Scientist: The target is a BlaI/MecI/CopY family transcriptional regulator from Floccifex porci.

Target sequence: MKPLTKKESEVMNILWKEHPLSASQIQKRYSELSIYSIQQLIQRLMDTGFIKVECIDYSGKKLSRFFAPNVSLPEYIEYIIGKETKNYKDTAFFLVEKMESKETLEELEKLVQKRKKELEEK

Starting minibinder: SEELEEIEREAEDLMFKLYLEAVNEVAEEEEEEEEEEDEDEVFPINETFRRKLAGILALYKLLAGVA

Computed backbone of the complex, before any changes:
Amino acid sequence: MKPLTKKESEVMNILWKEHPLSASQIQKRYSELSIYSIQQLIQRLMDTGFIKVECIDYSGKKLSRFFAPNVSLPEYIEYIIGKETKNYKDTAFFLVEKMESKETLEELEKLVQKRKKELEEK
Amino acid sequence: SEELEEIEREAEDLMFKLYLEAVNEVAEEEEEEEEEEDEDEVFPINETFRRKLAGILALYKLLAGVA
Repeated sequence: MKPLTKKESEVMNILWKEHPLSASQIQKRYSELSIYSIQQLIQRLMDTGFIKVECIDYSGKKLSRFFAPNVSLPEYIEYIIGKETKNYKDTAFFLVEKMESKETLEELEKLVQKRKKELEEK
Repeated sequence: SEELEEIEREAEDLMFKLYLEAVNEVAEEEEEEEEEEDEDEVFPINETFRRKLAGILALYKLLAGVA
């Protein structure tokens, strides 16, 4: 898996948030670049295996390819971190300790409660 | 099951949010916006970023029940 460039990373962030998208829909969310630049980035990402053609459908009046991630965000994160960490709990606790957003902490609390309830029931 | 799938989706959404925050922190450290070369620069990955992502992934795995 090759390192992503800054522009490639932004296209991936768009697709990890919302997929599938056509090239024009990706460009609409990354409007600093021309559609030609977006198409070049898409081709590079397909060549390296980060995205795939999910389907062909209409984008406006034109039939277009719609793209989706082929590498998930967890898979990409695992690639970036490598085989480094041994103490997952300590890294997670450190992350939570550094969180300053009350909203994020509330979201996390709700998820922990849901997970705990799911474990107790089954 | 449906409940576990919902928890996994919510955990994934949280992981993505935290990942973007980490990406934005790296972007703030890059004071120069030098664009524009002709070439698109490799996204900078430093030890602080990798450790933060390791924490994010660990949290996701704990919540989603993925080993």

Colleague: All structures and outcomes here are computed predictions, with no lab measurement behind them.

Scientist: The first variant is L14S+F16Y+L63M. Binder Leu14 and Leu63 both rest on target Leu108 and Leu111, and Phe16 lies against target Trp16, Lys17 and Leu73. What happens?

Colleague: The modelled interface deteriorates sharply. Tyr16 keeps the same partners, but Ser14 has no steady contact and Met63 lets go of target Leu108. Thinner cover over the target's leucines is a likely cause, though no substitution is isolated.

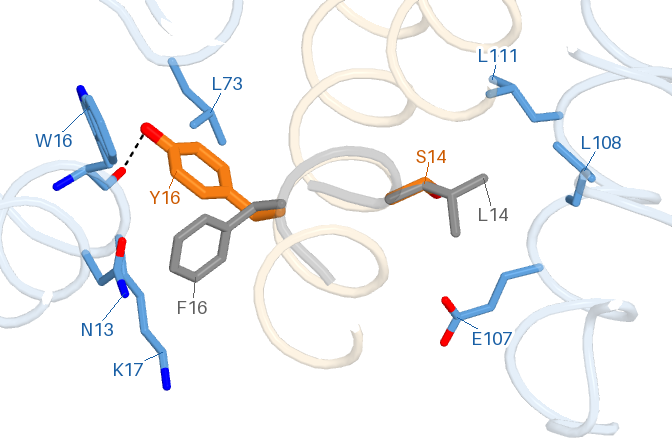
F16Y and L14S near target Trp16, Leu73, Leu108 and Leu111, with old side chains gray, new ones orange and target residues blue. Only one of the repeated predictions is pictured each time, with dashes for its possible hydrogen bonds; only those that persist from model to model count as bonds in the text.

Scientist: What about L57I? Leu57, in the binder's second helix, touches target Pro74, Ile77 and Glu78.

Colleague: It is predicted to be neutral, so the starting design stays. Isoleucine loses Glu78 but keeps Pro74 and Ile77, probably the hydrophobic contacts that matter.

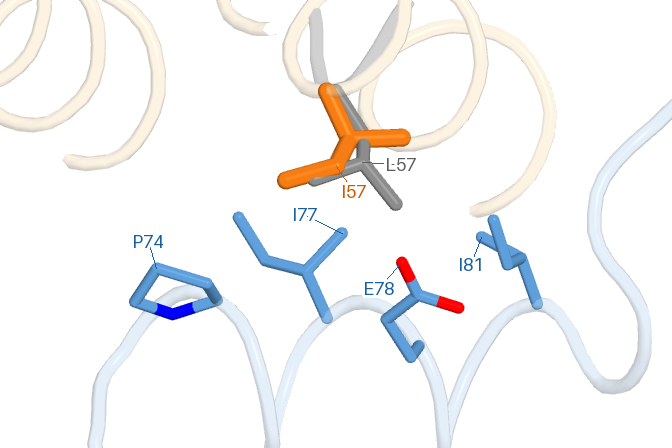
L57I beside target Pro74, Ile77, Glu78 and Ile81.

Scientist: And E3L+E12L+A54Q? Neither first-helix glutamate has a steady target contact, while Ala54 sits against target Ile81.

Colleague: The modelled interface improves, and this becomes the best design so far. Leu3 reaches target Lys117 and Glu118, Leu12 meets Pro74, and Gln54 stays on Ile81. Binder Ala58 and Leu59 also gain contact with target Ala92. Extra nonpolar packing may explain the gain, but the credit belongs to the set.

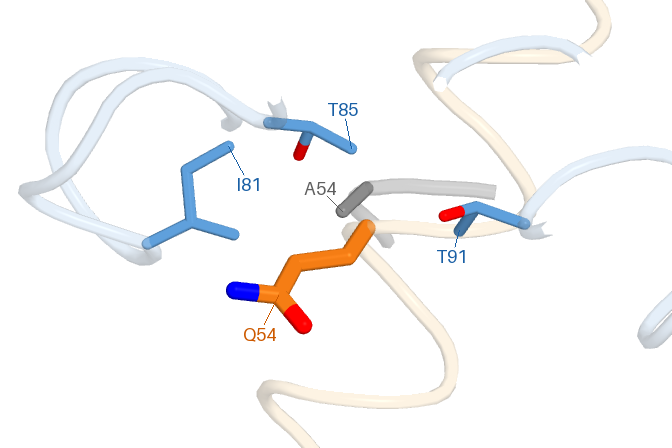
A54Q with target Ile81, Thr85 and Thr91.

Scientist: On that design, Phe16 touches target Asn13, Trp16, Lys17 and Leu73. How does F16D fare?

Colleague: It is predicted to impair binding. Aspartate retains only Leu73 and forms no salt bridge with target Lys17. A short, charged side chain probably covers this largely nonpolar patch poorly.

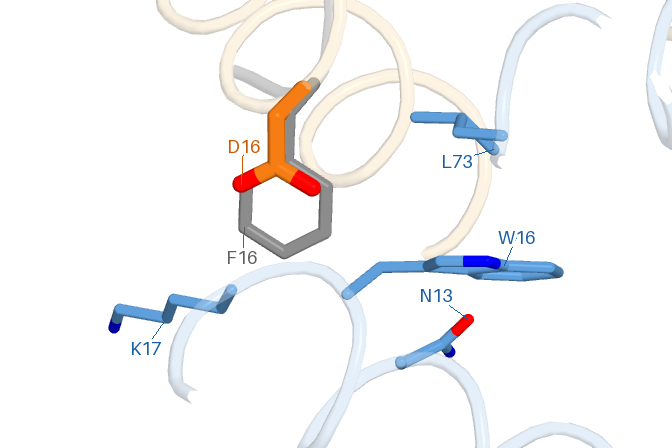
F16D facing target Asn13, Trp16, Lys17 and Leu73.

Scientist: L57K puts a positive charge where leucine meets target Pro74, Ile77 and Glu78. What is the effect?

Colleague: The variant ranks worse. Lysine forms a salt bridge with Glu78 and touches Ile81, but leaves Pro74 and Ile77. The ion pair apparently cannot replace that hydrophobic packing.

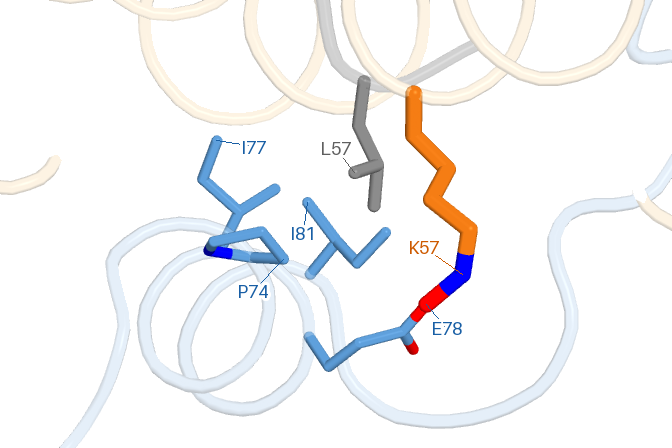
L57K with target Pro74, Ile77, Glu78 and Ile81.

Scientist: Consider L3M+E37V+I45F. Leu3 contacts target Lys117 and Glu118. In the binder's loop, Glu37 grazes target Lys7 and Ile45 rests on Ile80.

Colleague: Predicted binding is greatly diminished. Met3 keeps only Glu118, Val37 has no steady partner, and Phe45 stays on Ile80. Binder Asp40 loses hydrogen bonds to target Thr5 and the Lys7 backbone, so the loop may have shifted, though I can't say which substitution is responsible.

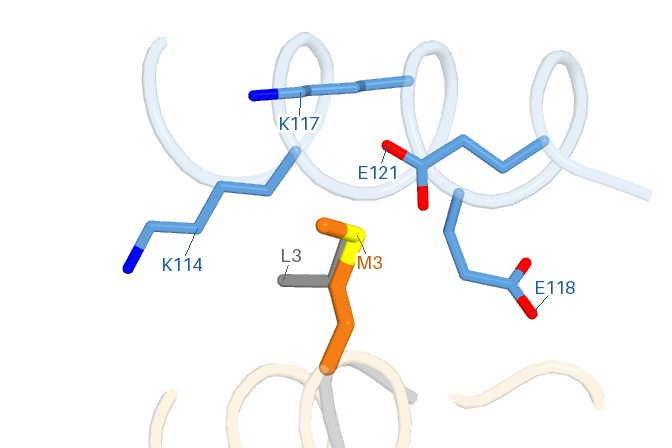
L3M near target Lys114, Lys117, Glu118 and Glu121.

Scientist: What does R51Q do? Arg51, in the second helix, has no lasting contact with the target.

Colleague: The ranking is essentially unchanged, and the substitution is not kept. Glutamine makes no steady contact either, which probably explains the tolerance.

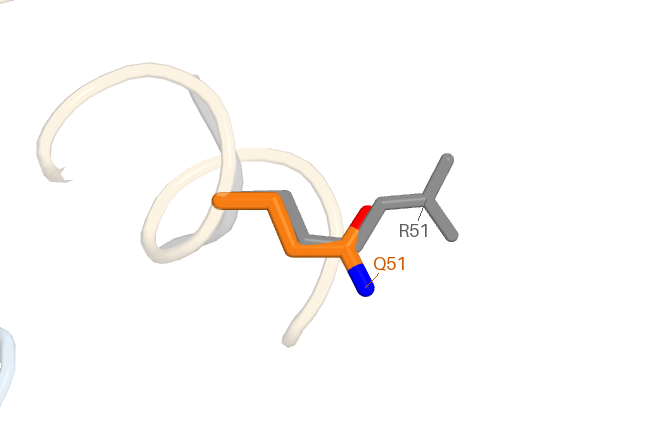
R51Q, with no target residue close enough to be drawn.

Scientist: Then E30Y+D40N+L62R? Glu30 brushes target Lys6, and Leu62 lies on target Tyr88. Asp40 hydrogen-bonds to target Thr5 and the Lys7 backbone, and pairs with Arg44.

Colleague: This ranks far worse. Tyr30 has no steady contact and Arg62 stays on Tyr88, while Asn40 only skims Thr5 and Arg44. Asparagine lacks the charge for a salt bridge, making it a plausible but unproven culprit.

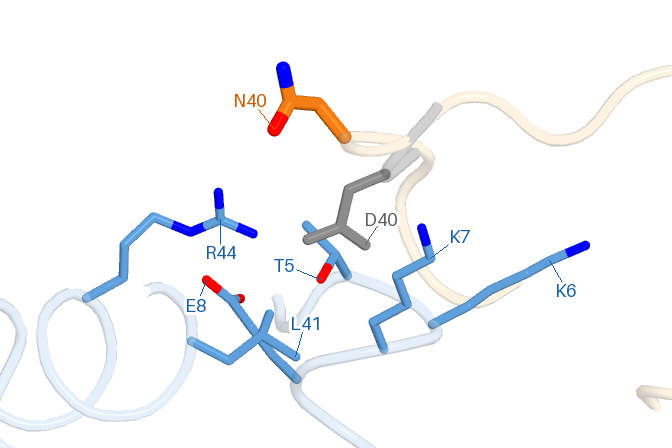
D40N among target Thr5, Lys6, Lys7 and Arg44.

Scientist: Binder Arg50 hydrogen-bonds to the backbone of target Ile80 and leans on Ile81. What of R50N?

Colleague: It is predicted to be deleterious. Asparagine still touches Ile81 but loses the hydrogen bond, probably for lack of reach. Binder Asp40 also slips off target Thr5.

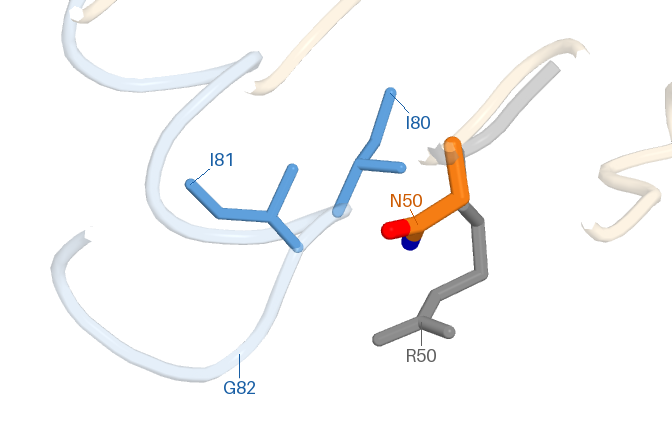
R50N beside target Ile80, Ile81 and Gly82.

Scientist: How about F16L+L18R+L63I? Phe16 covers the patch around target Trp16, Leu18 touches target Met99, and Leu63 contacts Leu108 and Leu111.

Colleague: The modelled interface deteriorates. Leu16 keeps most of the phenylalanine's partners, but Arg18 only grazes target Leu95, Met99 and Thr104. Ile63 loses Leu108, although it gains a backbone hydrogen bond to target Arg115. Poorer nonpolar packing is a reasonable guess for the group.

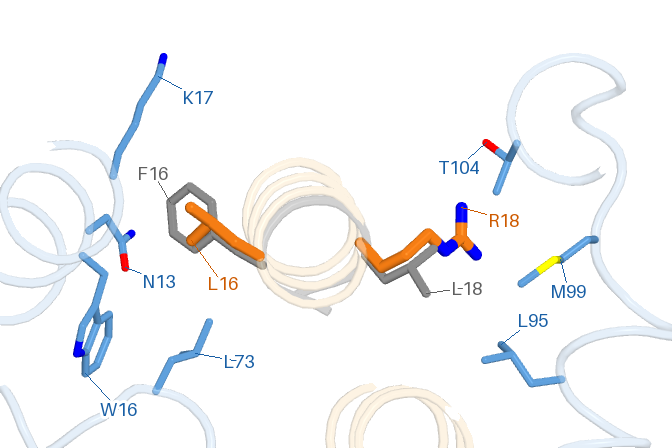
F16L and L18R with target Trp16, Leu73, Leu95 and Met99.

Scientist: Take L14H+K17N+A58Q. Leu14 sits on target Leu108 and Leu111, binder Lys17 pairs with target Glu107, and Ala58 nestles against Tyr88, Thr91 and Ala92.

Colleague: It is predicted to impair binding severely. His14 hydrogen-bonds to Glu107 but leaves Leu108, Asn17 loses the salt bridge, and Gln58 keeps only Tyr88. Glutamine may be too large for that spot, but any of these changes could contribute.

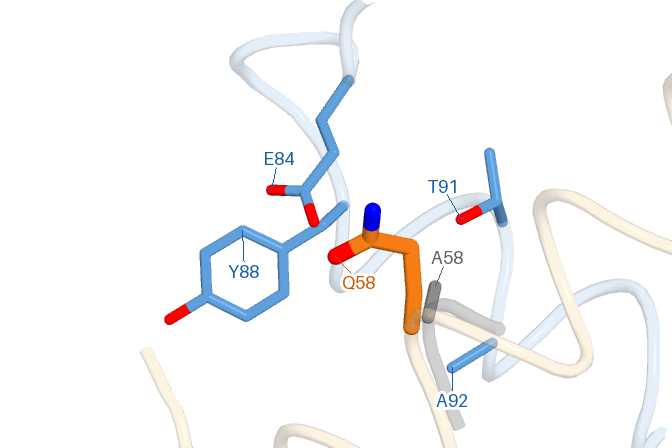
A58Q near target Glu84, Tyr88, Thr91 and Ala92.

Scientist: And L62I, where leucine rests on target Tyr88?

Colleague: It ranks about the same and is not adopted. Isoleucine, similar in size and hydrophobicity, keeps that contact.

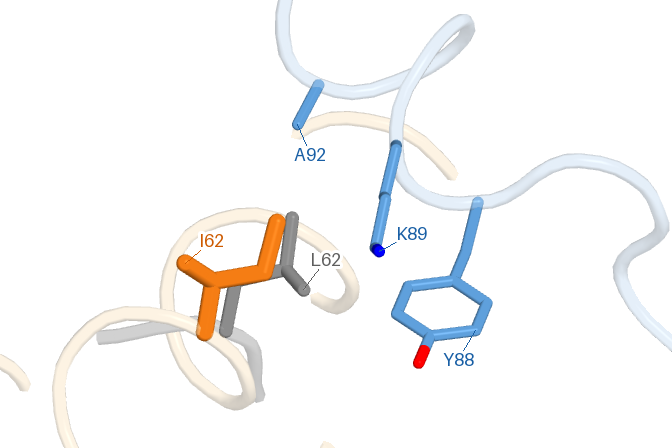
L62I with target Tyr88, Lys89 and Ala92.

Scientist: R50D reverses the charge of the arginine that touches target Ile81 and bonds to the Ile80 backbone. What follows?

Colleague: Predicted binding is diminished. Aspartate finds a salt bridge with target Lys83 but gives up both original contacts. As with asparagine, losing the long hydrogen-bond donor seems costly.

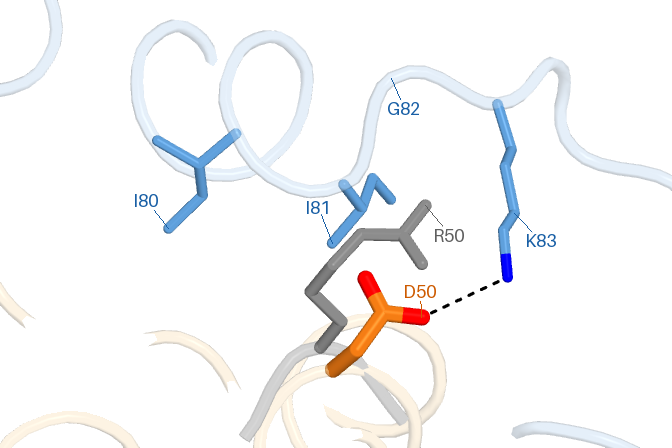
R50D near target Ile80, Ile81, Gly82 and Lys83.

Scientist: What about V23Q? Val23, in the first helix, makes only faint contact with target Asn13.

Colleague: It is predicted to boost binding and is carried forward in the best design so far. Glutamine hydrogen-bonds to target Ser9 and Asn13. Its longer side chain and amide probably suit these polar groups, to which valine's side chain cannot bond.

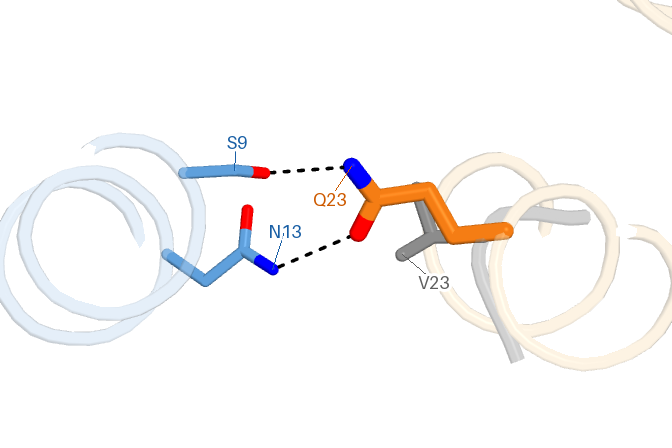
V23Q facing target Ser9 and Asn13.

Scientist: With that in place, how does L57F do on target Pro74, Ile77 and Glu78?

Colleague: The predicted effect is neutral, so leucine stays. Phenylalanine keeps those partners and adds Ile81, while binder Lys61 loses its salt bridge to target Glu78. The gain and loss may offset each other.

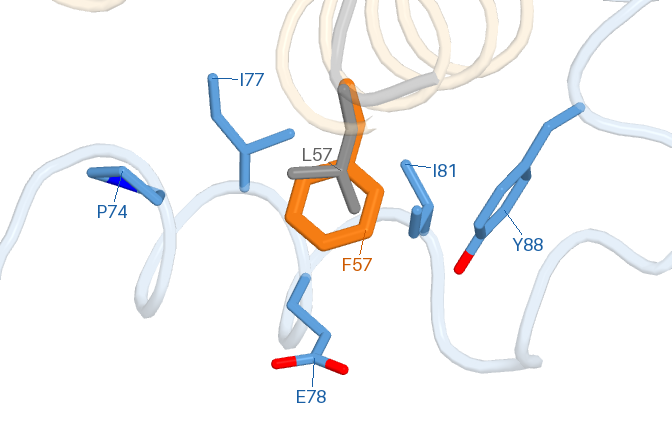
L57F with target Pro74, Ile77, Glu78, Ile81 and Tyr88.

Scientist: And L14E+Q23L+F43L? Leu14 covers target Leu108 and Leu111, and Gln23 bonds to Ser9 and Asn13. Loop residue Phe43 touches target Lys6 and makes a backbone hydrogen bond with Leu4.

Colleague: The variant ranks worse. Glu14 leaves Leu111 and sits near the like-charged target Glu107. Leu23 loses the hydrogen bonds, and Leu43 keeps its backbone bond but not Lys6. Charge repulsion and the lost bonds could both contribute.

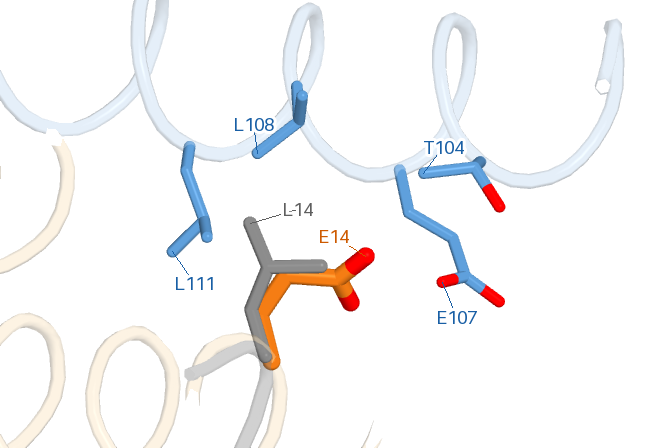
L14E near target Thr104, Glu107, Leu108 and Leu111.

Scientist: Binder Tyr19 spans target Trp16, Leu73 and Ile77. What does Y19M do?

Colleague: The modelled interface deteriorates. Methionine holds only Trp16, suggesting that the broad ring bridges these residues better than a slender, flexible chain.

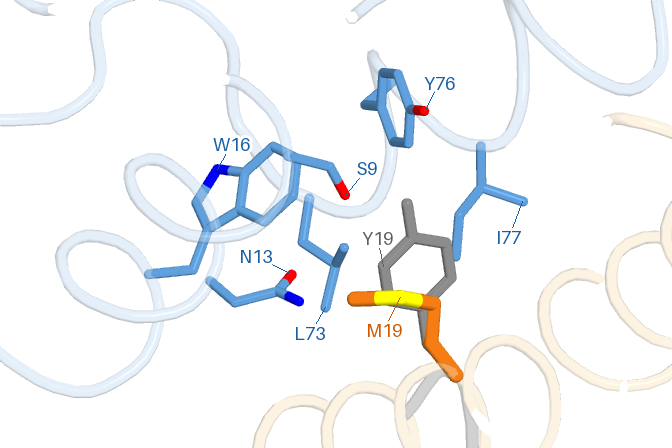
Y19M with target Trp16, Leu73, Tyr76 and Ile77.

Scientist: What about F16L alone, where the ring meets target Asn13, Trp16, Lys17 and Leu73?

Colleague: The ranking holds steady, and phenylalanine is retained. Leucine keeps all but Asn13, so an aromatic ring seems dispensable here. That points to L18R or L63I in the earlier combination, although that design lacked Gln23.

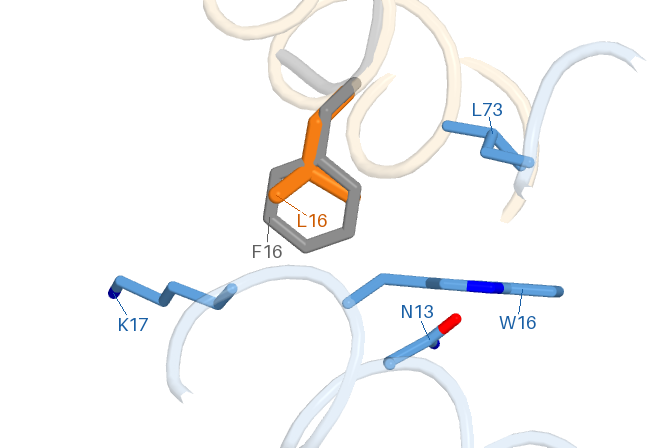
F16L beside target Asn13, Trp16, Lys17 and Leu73.

Scientist: And F16V, replacing the same ring on the same patch?

Colleague: It is predicted to be deleterious. Valine touches the same target residues as leucine, so the local contacts don't explain the difference. It is smaller and less favorable in a helix, either of which might matter. Binder Asp40 also loses its bonds to target Thr5 and Lys7.

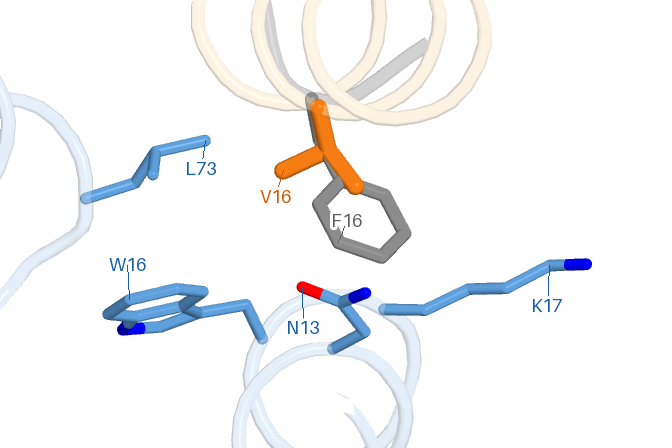
F16V beside target Asn13, Trp16, Lys17 and Leu73.

Scientist: Which design comes out best overall?

Colleague: The one carrying E3L+E12L+V23Q+A54Q. It ranks better than the start, and its interface is predicted with confidence.

Final sequence: SELLEEIEREALDLMFKLYLEAQNEVAEEEEEEEEEEDEDEVFPINETFRRKLQGILALYKLLAGVA

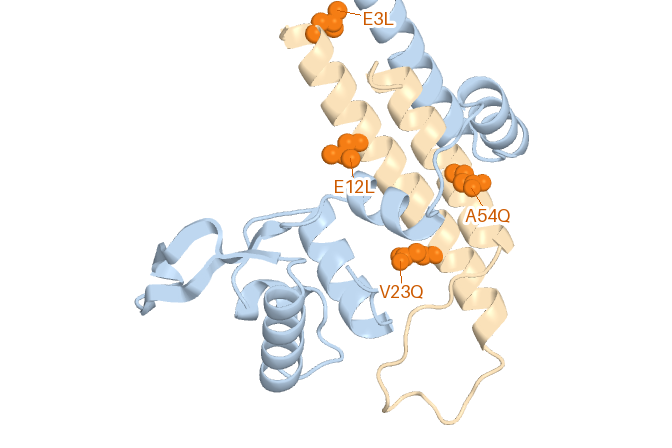
The final complex, with the target pale blue, the binder pale orange and side chains that differ from the start as orange spheres.

Scientist: So what does this target want from a binder?

Colleague: The predictions favor hydrophobic packing from both helices, with well-placed polar bonds around it. The clearest preferences are phenylalanine or leucine at binder position 16 and tyrosine at 19, against target Trp16 and Leu73. Position 57 takes leucine, isoleucine or phenylalanine against target Pro74 and Ile77, and 62 takes leucine or isoleucine on Tyr88. Gln23 supplies hydrogen bonds to target Ser9 and Asn13, and Arg50 reaches the Ile80 backbone.

Evidence from combined substitutions is less certain. It favors keeping Leu3, Leu12 and Gln54 together, Leu14 and Leu63 on the target's leucines, Leu18 on target Met99, and a small Ala58. It also supports binder Lys17 opposite target Glu107, and loop residue Asp40 beside target Thr5 and Arg44.

The predictions disfavor small side chains at binder position 16, short ones at 50, and charges on the hydrophobic patches. At both 50 and 57, a new salt bridge fails to make up for the contacts it displaces.